Nanobody design against a Schumannella SGNH/GDSL hydrolase

The target is an SGNH/GDSL hydrolase family protein from Schumannella, possibly a single domain of it. The site spans a short strand and the helices and loops around it, mixing charged and nonpolar surface. All structures and binding outcomes here are computed predictions, not measurements.

Target sequence: MSPRPVLFLGDSITDAGRRDDPEGLGSGWVRLVHDVLRERGDERPILNRGISGDRAVDLARRWQSDAIDLDPELLTVYVGVNDTWRRFDSGLETSAGEFESVYAGLLRDSLAHGHPALVLVEPFLVPVTPEQEGWMPDLDGKRAAVDRLAGEFDAVFVPLQTVLGLAARVHGPEAIAADGVHPTPLGAELIAEAWLAAVGVGPRAAD

Starting nanobody: DVQLQASGGGSVQAGGSLRLSCVASQNISDFYAVGWYRQVPGSQRERVALIYGDLTGYAGSVEGRFTISRDNAKNSIYLQMNNLKPEDSAVYYCRASSRRNYWGQGTQVTVSS

The two are predicted to dock like this:
């Protein structure tokens, strides 16, 4: 019996070139998590199933093949910024209630089939333009939905807006995400560290 | 099983202060996150303050007025609420998170104008 994988689902922030990477990990925060887990002796398969541009409904369309069929032991979901972004660049609005309802369905389906441990990552935005500051009320609703879902489904919650927002106050928002959305190398490090802290595999846990 | 006991609510006039306390039945250093949430009848529960490792975060509506803290020796989480406004009236709940999420029973805060 193969060990059940650690699986990452999400959008471009999770994708980070994984589809062009022979190892399938990409060059972003998932690779950083992978490297730390391997250093600590965790040999579980680590699977990246991020797809650039995905919204919650896009995850739903592929949930059977990219989540359920992979039978993860630990399932991380990181989605929401595109659900907001599409409203402002394309007029394609997803309400916070619709986002929450779709997301809850993903979690229920995974719990019904393999009962993975769940990690829900709060979508972040560190605005670099006045236009993006205008996105924040829409994204706030989706961040609150992820927090509620983590409570409802007894999932681990990664509060990226707190982590990256504080870092942006110190270093400036462009140092975290040059376009406000896609993390820099520093942003990716902070995401990886936040995930590791929440999952209980801190940088010094094995020391 | 983890139990959280929230206290310190009450009635105060606008501009006043209150300090909420939440005592955990086990070592609060075992939680990766602790926080305070509030709920007005008919609305969803919302987060107002969070400690995540060494970081703290606040809802915009309370930033600068509320301060979350914890005391590991007393297994306690606190919320200092200053310059209270009528819109801060709610039931306040503490939450502690590990592999599971644990909630206090709530304490009522009422701010009269």
């Amino acid at each position: 019996m193969s060990p059940r994988p650690v699986l990452f689902l999400g959008d471009s922030i999770t994708d980070a070139g994984r589809r062009d990477d022979p190892e399938g990990l990409g060059s972003g925060w998932v690779r950083l998590v992978h490297d730390v887990l391997r250093e600590r002796g965790d040999e579980r398969p680590i699977l990246n199933r991020g797809i650039s541009g995905d919204r919650a409904v896009d995850l739903a369309r592929r949930w059977q093949s990219d989540a359920i069929d992979l039978d993860p032991e630990l399932l991380t979901v990181y989605v929401g910024v595109n659900d907001t972004w599409r409203r402002f660049d394309s007029g394609l609005e997803t309400s916070a209630g619709e986002f929450e309802s779709v997301y809850a369905g993903l979690l229920r389906d995974s719990l019904a089939h393999g009962h993975p441990a769940l990690v829900l990552v709060e979508p972040f935005l560190v605005p670099v333009t006045p236009e993006q500051e205008g996105w924040m009320p829409d994204l706030d609703g989706k961040r609150a939905a992820v927090d509620r879902l983590a409570g409802e489904f007894d999932a681990v919650f990664v509060p990226l807006q707190t982590v990256l927002g504080l870092a942006a106050r110190v270093h400036g928002p462009e140092a975290i995400a040059a376009d406000g959305v896609h993390p820099t190398p520093l942003g990716a490090e902070l995401i990886a560290e936040a995930w590791l802290a929440a999952v209980g595999v801190g940088p010094r846990a094995a020391d | 099983d983890v139990q959280l006991q929230a206290s310190g609510g009450g009635s105060v006039q606008a501009g006043g202060s209150l300090r909420l306390s939440c005592v955990a039945s086990q070592n609060i250093s075992d939680f990766y996150a602790v926080g305070w949430y509030r709920q007005v009848p008919g609305s969803q529960r919302e987060r107002v303050a969070l400690i995540y490792g060494d970081l703290t975060g606040y809802a915009g509506s309370v930033e600068g007025r509320f301060t979350i803290s914890r005391d590991n020796a007393k297994n306690s989480i606190y919320l200092q609420m200053n310059n209270l406004k009528p819109e801060d009236s709610a039931v306040y709940y503490c939450r502690a998170s590990s592999r599971r999420n644990y909630w206090g029973q709530g304490t009522q805060v009422t701010v009269s104008s």

Numbering runs sequentially along each chain rather than following an antibody scheme. Edits are always in the binder, and each trial is compared with the template, the best design up to that point.

Trial 1 makes Ala33→Leu in CDR1, where alanine has no consistent contact with the target. Predicted binding is improved, and the edit enters the template. Leucine reaches target Pro159, probably filling space beside the nonpolar ring that a methyl group leaves empty. Binder Arg47, Leu50 and Asn101 also gain contacts, with target Phe157, Thr162 and Asp154 respectively.

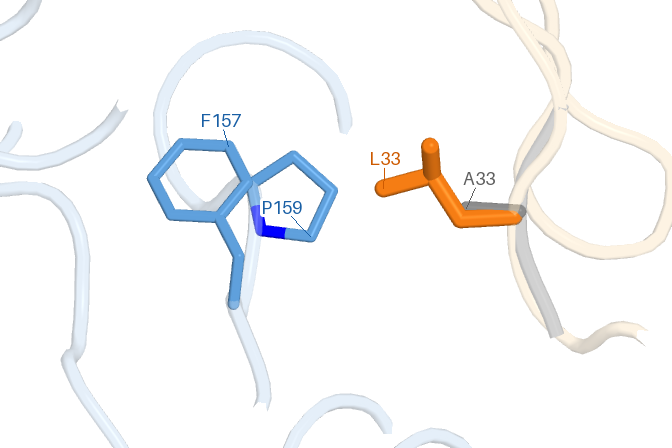
Ala33→Leu near target Phe157 and Pro159, with the old side chain gray, the new one orange and target residues blue. Throughout, dashed lines are the polar contacts of just the one model drawn; the discussion ignores those that don't recur across predictions.

Trial 2 combines Tyr32→Lys/Leu50→Phe/Leu55→Ile. The CDR1 tyrosine rests on target Val156 and Ala198 and hydrogen-bonds to the Phe157 backbone; in CDR2, Leu50 meets target Pro159 and Thr162, and Leu55 meets Val163 and Leu166. The variant ranks far worse, with no reliable binding mode. Adding charge and reshaping two leucines may overtax this largely nonpolar surface, but the effects cannot be separated.

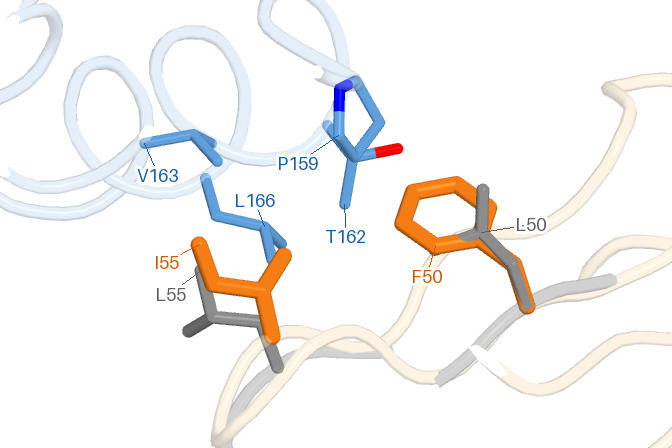
Leu55→Ile and Leu50→Phe, overlaid on the earlier pose, with target Pro159, Thr162, Val163 and Leu166.

Trial 3 pairs Thr56→Ala/Ser97→Gln. The CDR2 threonine only grazes target Thr162 and Leu166, and the CDR3 serine has no lasting contact. The modelled interaction gets stronger, and both edits are kept. Ala56 stays marginal, while Gln97 lies against target Val156 and Phe157 and hydrogen-bonds to the Phe157 backbone. It takes over this role from binder Tyr32, which shifts to target Ala197. Glutamine's reach is a plausible cause, though neither edit is tested alone.

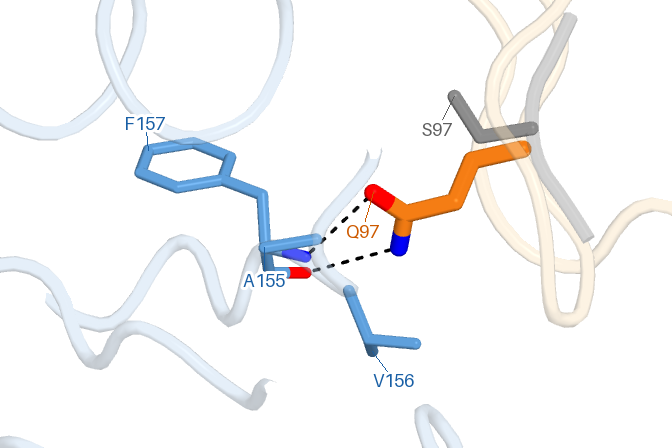
Ser97→Gln beside target Ala155, Val156 and Phe157.

Trial 4 tries Tyr32→Phe/Leu33→Ile, at residues that contact target Ala197 and Pro159 respectively. Predicted binding is sharply reduced, so the template stands. Phe32 still meets Ala197, but Ile33 only skims target Phe157 and Pro159. Branching nearer the backbone may spoil the fit, although the lost tyrosine hydroxyl could also matter.

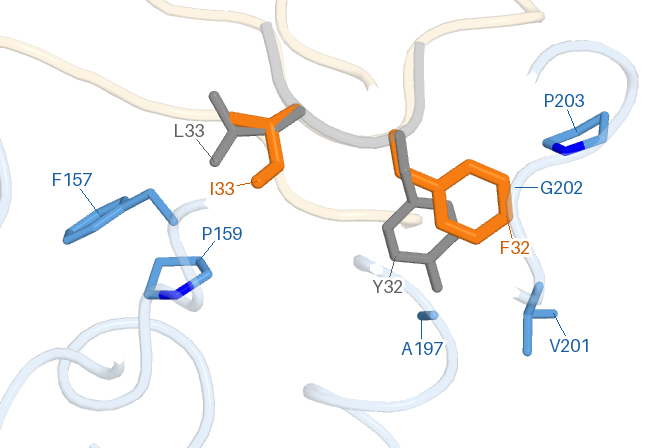
Tyr32→Phe and Leu33→Ile with target Phe157, Pro159 and Ala197.

Trial 5 is Asn101→Phe in CDR3. The asparagine hydrogen-bonds to the backbone of target Ala155 and, through its own backbone, to Asp154. The edit is predicted to be very damaging. The ring lies on target Ala150, Gly151 and Asp154, and the Asp154 bond survives, but the Ala155 bond goes. Binder Tyr32 regains its earlier contacts and Leu50 leaves target Pro159. Added nonpolar contact seems a poor substitute for a compact polar group here.

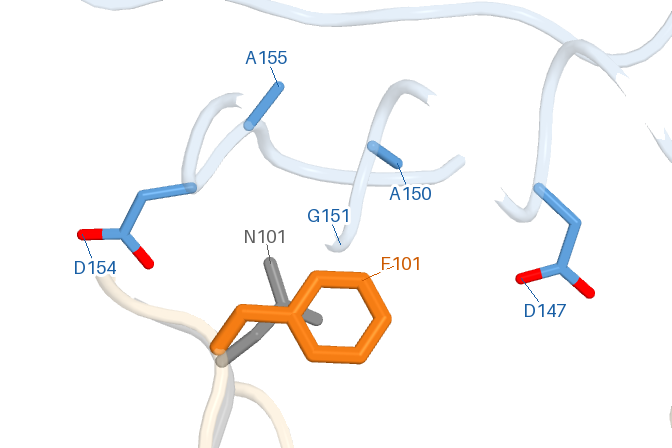
Asn101→Phe among target Ala150, Gly151, Asp154 and Ala155.

In trial 6, Leu55→Gly removes the side chain that sits on target Val163 and Leu166. The modelled interaction gets much weaker. Glycine keeps only a faint contact with Leu166, and binder Arg47, Leu50 and Tyr52 each lose an interaction. The leucine probably covers this hydrophobic helix surface and steadies the rest of the interface; glycine may also loosen the loop.

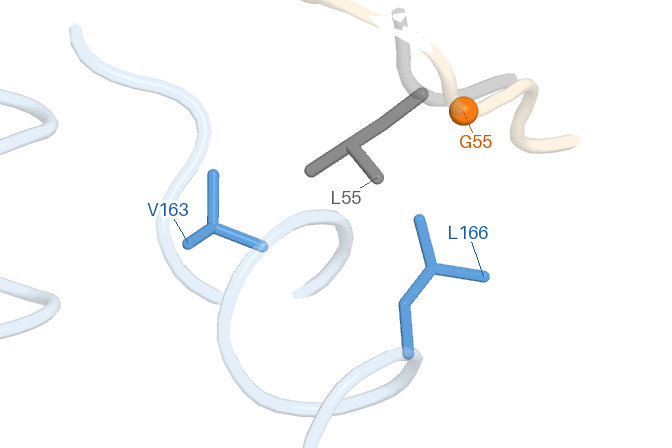
Leu55→Gly opposite target Val163 and Leu166.

Trial 7 changes CDR3 with Arg95→Gln/Gln97→Ser/Asn101→Phe. Arg95 forms a salt bridge with target Asp147 and leans on Phe157, Gln97 holds target Val156 and Phe157, and Asn101 bonds to target Asp154 and Ala155. The combination ranks far worse. The nanobody adopts a different pose, with Phe101 on target Glu193, Leu196 and Ala197 and the other two making little contact. Losing several polar anchors together probably unseats the loop.

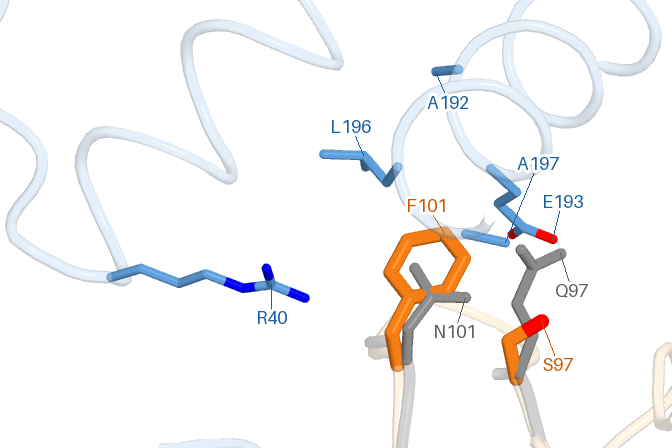
Asn101→Phe and Gln97→Ser, with the old binder overlaid on the new pose, near target Glu193, Leu196 and Ala197.

Trial 8 introduces Tyr32→Trp/Tyr52→His/Leu55→Met. Tyr32 touches target Ala197, and Leu55 touches target Val163 and Leu166. In CDR2, Tyr52 spans target Pro159, Val163, Ala194 and Ala198, hydrogen-bonding to both alanine backbones. The set is predicted to destabilize the complex greatly. Trp32 and Met55 keep their partners, and Trp32 adds a bond to the Ala197 backbone, but His52 retains only packing against Pro159 and Ala194. A smaller, more polar ring may cover this patch poorly, though the other edits could contribute.

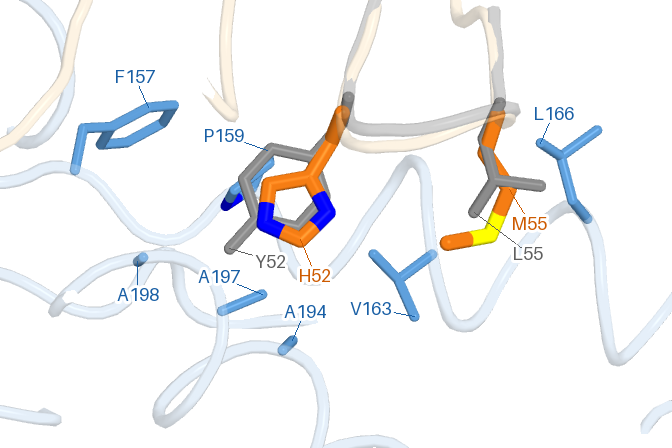
Tyr52→His and Leu55→Met with target Pro159, Val163, Leu166, Ala194 and Ala198.

Trial 9 tests Leu33→Tyr/Arg99→Pro. The leucine sits on target Pro159, while the CDR3 arginine brushes target Asp154 and Val156. Predicted binding is greatly reduced. Tyr33 contacts target Phe157 as well as Pro159, and Pro99 stays peripheral, but binder Gln97 loses its packing on Phe157 and Arg100 its salt bridge to target Asp154. The ring may crowd Gln97, or proline may distort CDR3.

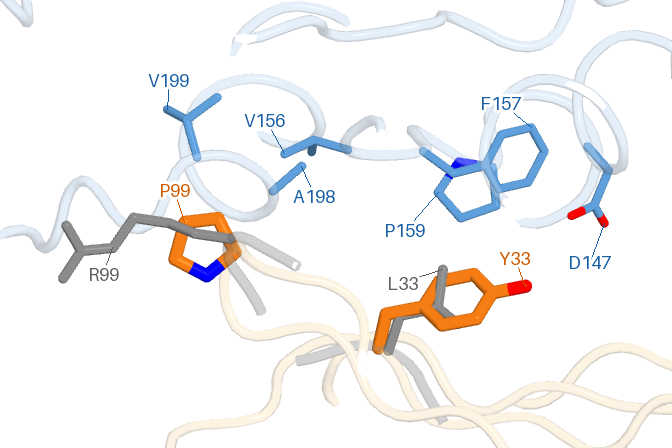
Leu33→Tyr and Arg99→Pro around target Val156, Phe157, Pro159 and Ala198.

Trial 10 makes Leu50→Met, where leucine contacts target Pro159 and Thr162. The design ranks far worse. Methionine keeps both partners, and binder Asn101 even gains a bond to the backbone of target Ala150, so the contacts do not explain the drop.

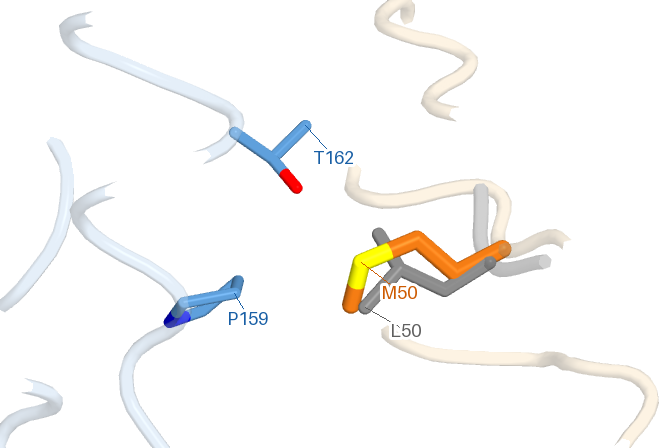
Leu50→Met beside target Pro159 and Thr162.

Trial 11 is Arg100→Ser, replacing a CDR3 residue that lies against target Asp154 in a salt bridge. Predicted binding is essentially unchanged, and the template keeps arginine. Serine hydrogen-bonds to the same aspartate, suggesting that a neutral donor serves about as well as a positive charge.

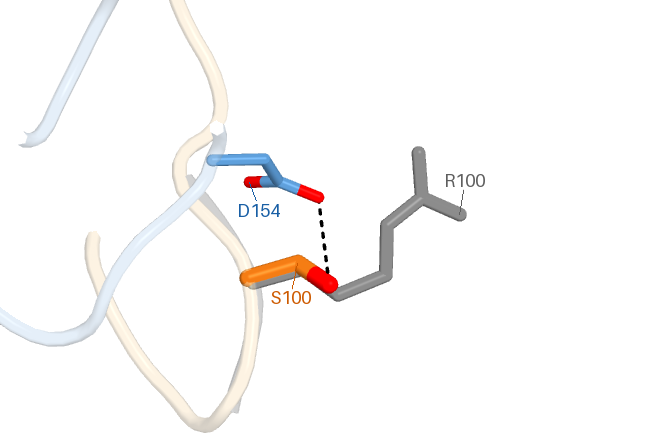
Arg100→Ser next to target Asp154.

Trial 12 applies Arg99→Pro/Arg100→Gln, altering the light contact with target Asp154 and Val156 and the salt bridge to Asp154. The modelled interaction becomes far weaker. Pro99 rests on Val156, while Gln100 hardly reaches Asp154. Since serine is tolerated at position 100, lost charge alone is an unlikely cause. Proline, shared with trial 9, may constrain the loop badly, but it is never tested alone.

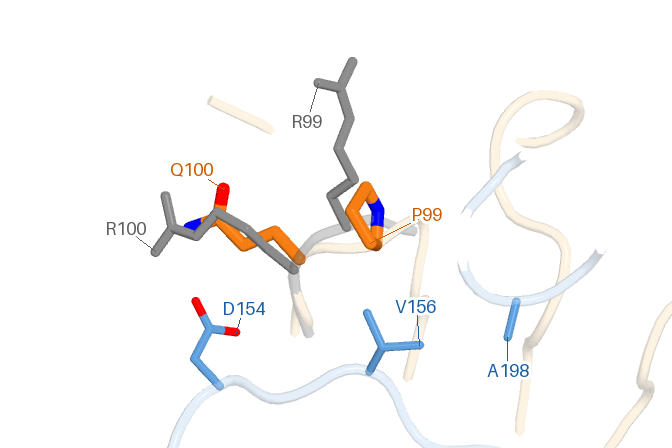
Arg99→Pro and Arg100→Gln with target Asp154, Val156 and Ala198.

Trial 13 brings together Tyr52→Phe/Gly57→Ser/Arg100→His. Tyr52 covers target Pro159, Val163, Ala194 and Ala198 with two bonds to the target backbone, Gly57 in CDR2 scarcely meets target Thr162, and Arg100 pairs with target Asp154. The set is predicted to be advantageous and becomes the template. Phe52 keeps all four packing partners without the hydrogen bonds, suggesting that the ring matters more than the hydroxyl. Ser57 contacts and hydrogen-bonds to Thr162, and His100 does the same with Asp154. The new bond at position 57 may help, but no edit can be credited individually.

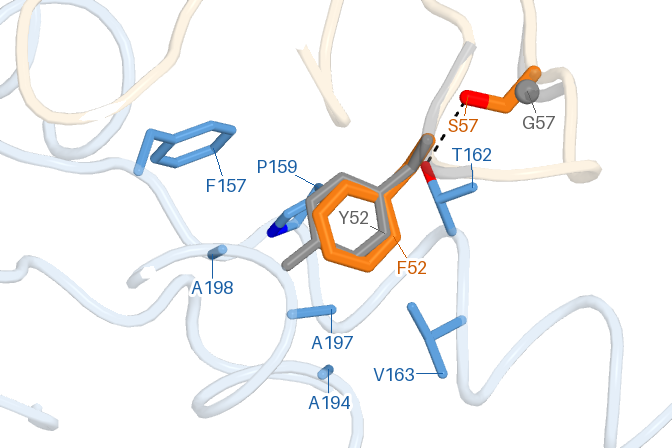
Tyr52→Phe and Gly57→Ser with target Pro159, Thr162, Val163, Ala194 and Ala198.

Trial 14 tries Ser57→Thr/Asn101→Val, at residues bonded to target Thr162 and to target Asp154 and Ala155 respectively. The pair ranks worse. Thr57 keeps its bond and adds contact with target Leu166. Val101 touches target Gly151 and keeps the Asp154 bond but loses the one to Ala155, as phenylalanine did, which makes it the likelier cause. Binder Tyr32 also shifts, and Arg47 and Phe52 each lose a contact.

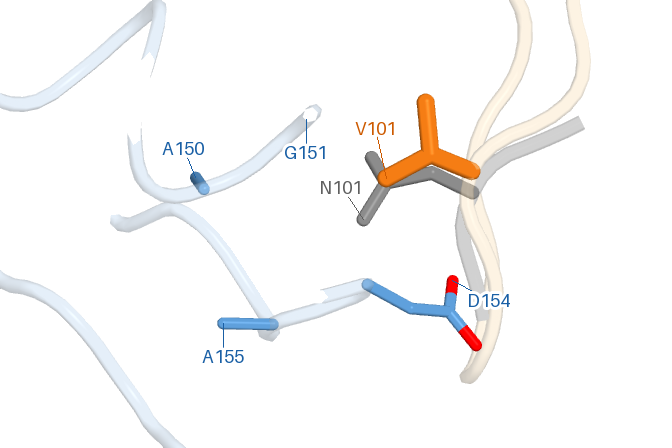
Asn101→Val near target Ala150, Gly151, Asp154 and Ala155.

Trial 15 shortens a side chain with Gln97→Asn, where glutamine lies on target Val156 and Phe157 and bonds to the Phe157 backbone. The edit is predicted to be tolerated, ranking about level, and is not adopted. Asparagine only just reaches Phe157, but binder Tyr32 leaves target Ala197 and resumes its contacts with Val156, Ala198 and the Phe157 backbone. That apparent compensation suggests either binder position can serve the strand.

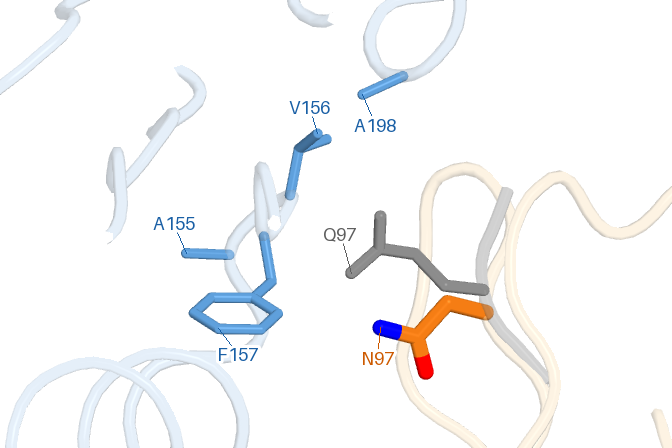
Gln97→Asn with target Val156, Phe157 and Ala198.

Trial 16 makes Arg95→Leu, at the residue that forms a salt bridge with target Asp147. Predicted binding is severely reduced, and no dependable pose emerges. Leucine cannot pair with a carboxylate, so this charge interaction probably helps locate the nanobody, consistent with the changed pose in trial 7.

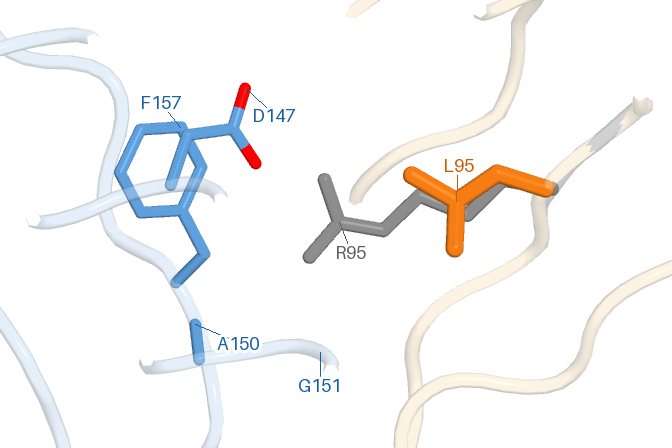
Arg95→Leu, overlaid on the earlier pose, with target Asp147, Ala150, Gly151 and Phe157.

Trial 17 combines Leu33→Val/Leu55→His/Ala56→Gln. Leu33 contacts target Pro159, Leu55 covers target Val163 and Leu166, and Ala56 grazes Leu166. The edits are predicted to destabilize the complex markedly, leaving its arrangement uncertain. Shortening one leucine and making the other polar may weaken two hydrophobic contacts at once, though the share of each edit is unknown.

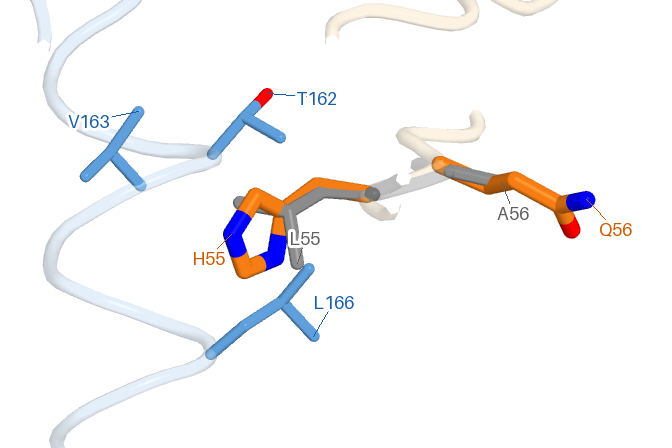
Leu55→His and Ala56→Gln, overlaid on the earlier pose, with target Thr162, Val163 and Leu166.

Trial 18 tests Tyr32→Glu/Ser98→Arg/Arg99→Val. Tyr32 rests on target Ala197, while the two CDR3 residues make only glancing contacts around target Val156. Predicted binding is about unchanged, and the template stays. Glu32 still meets Ala197, Arg98 has no persistent partner, Val99 remains marginal, and binder Arg47 loses contact with target Phe157. These positions appear peripheral enough to accept very different chemistry.

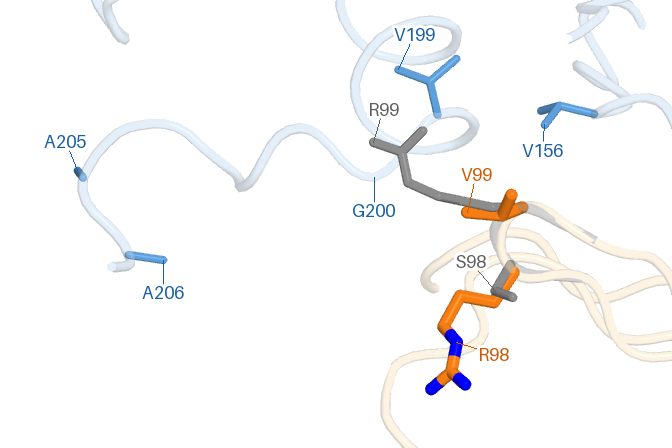
Arg99→Val and Ser98→Arg near target Val156, Val199, Gly200 and Ala206.

The best design is the one from trial 13, carrying Ala33→Leu/Tyr52→Phe/Thr56→Ala/Gly57→Ser/Ser97→Gln/Arg100→His. It ranks far better than the starting nanobody, and its interface is predicted with confidence.

Final nanobody: DVQLQASGGGSVQAGGSLRLSCVASQNISDFYLVGWYRQVPGSQRERVALIFGDLASYAGSVEGRFTISRDNAKNSIYLQMNNLKPEDSAVYYCRAQSRHNYWGQGTQVTVSS

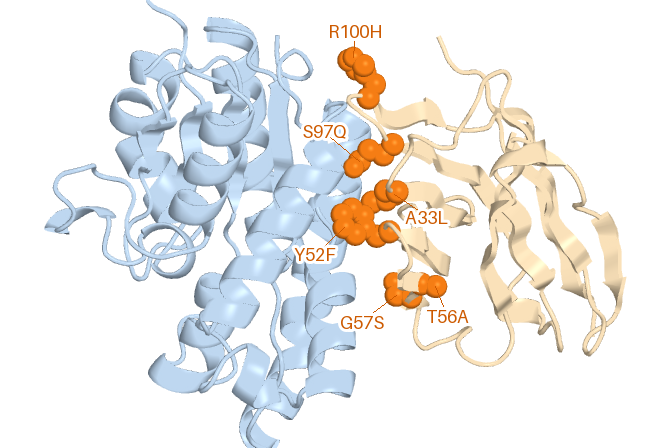
The final complex, with the target pale blue, the binder pale orange and side chains that differ from the start as orange spheres.

The predictions favor close-fitting nonpolar side chains over target Pro159, Val163, Leu166, Ala194 and Ala198: leucines at binder positions 33, 50 and 55, and a six-membered aromatic ring at 52. Shape seems to matter, since even methionine at 50 ranks far worse. Beside this patch, a small hydroxyl-bearing residue at binder position 57 can bond to target Thr162.

On the polar side, they favor binder Arg95 against target Asp147, Asn101 against the backbone of target Ala155, and a hydrogen-bond donor at 100 for target Asp154, with no need for charge. The backbone of target Phe157 can be served by binder Gln97 or Tyr32. The framework contributes too, though no trial edits it: binder Tyr37 bonds to target Asp147, Gln44 to target Arg148, and Arg47 forms salt bridges with target Glu122 and Asp147.

The predictions argue against replacing the three leucines, removing the charge at 95, placing nonpolar residues at 101 and, less certainly, putting proline at 99. Binder positions 32, 98 and 99 otherwise appear to offer the most room for variation, at least with Gln97 in place.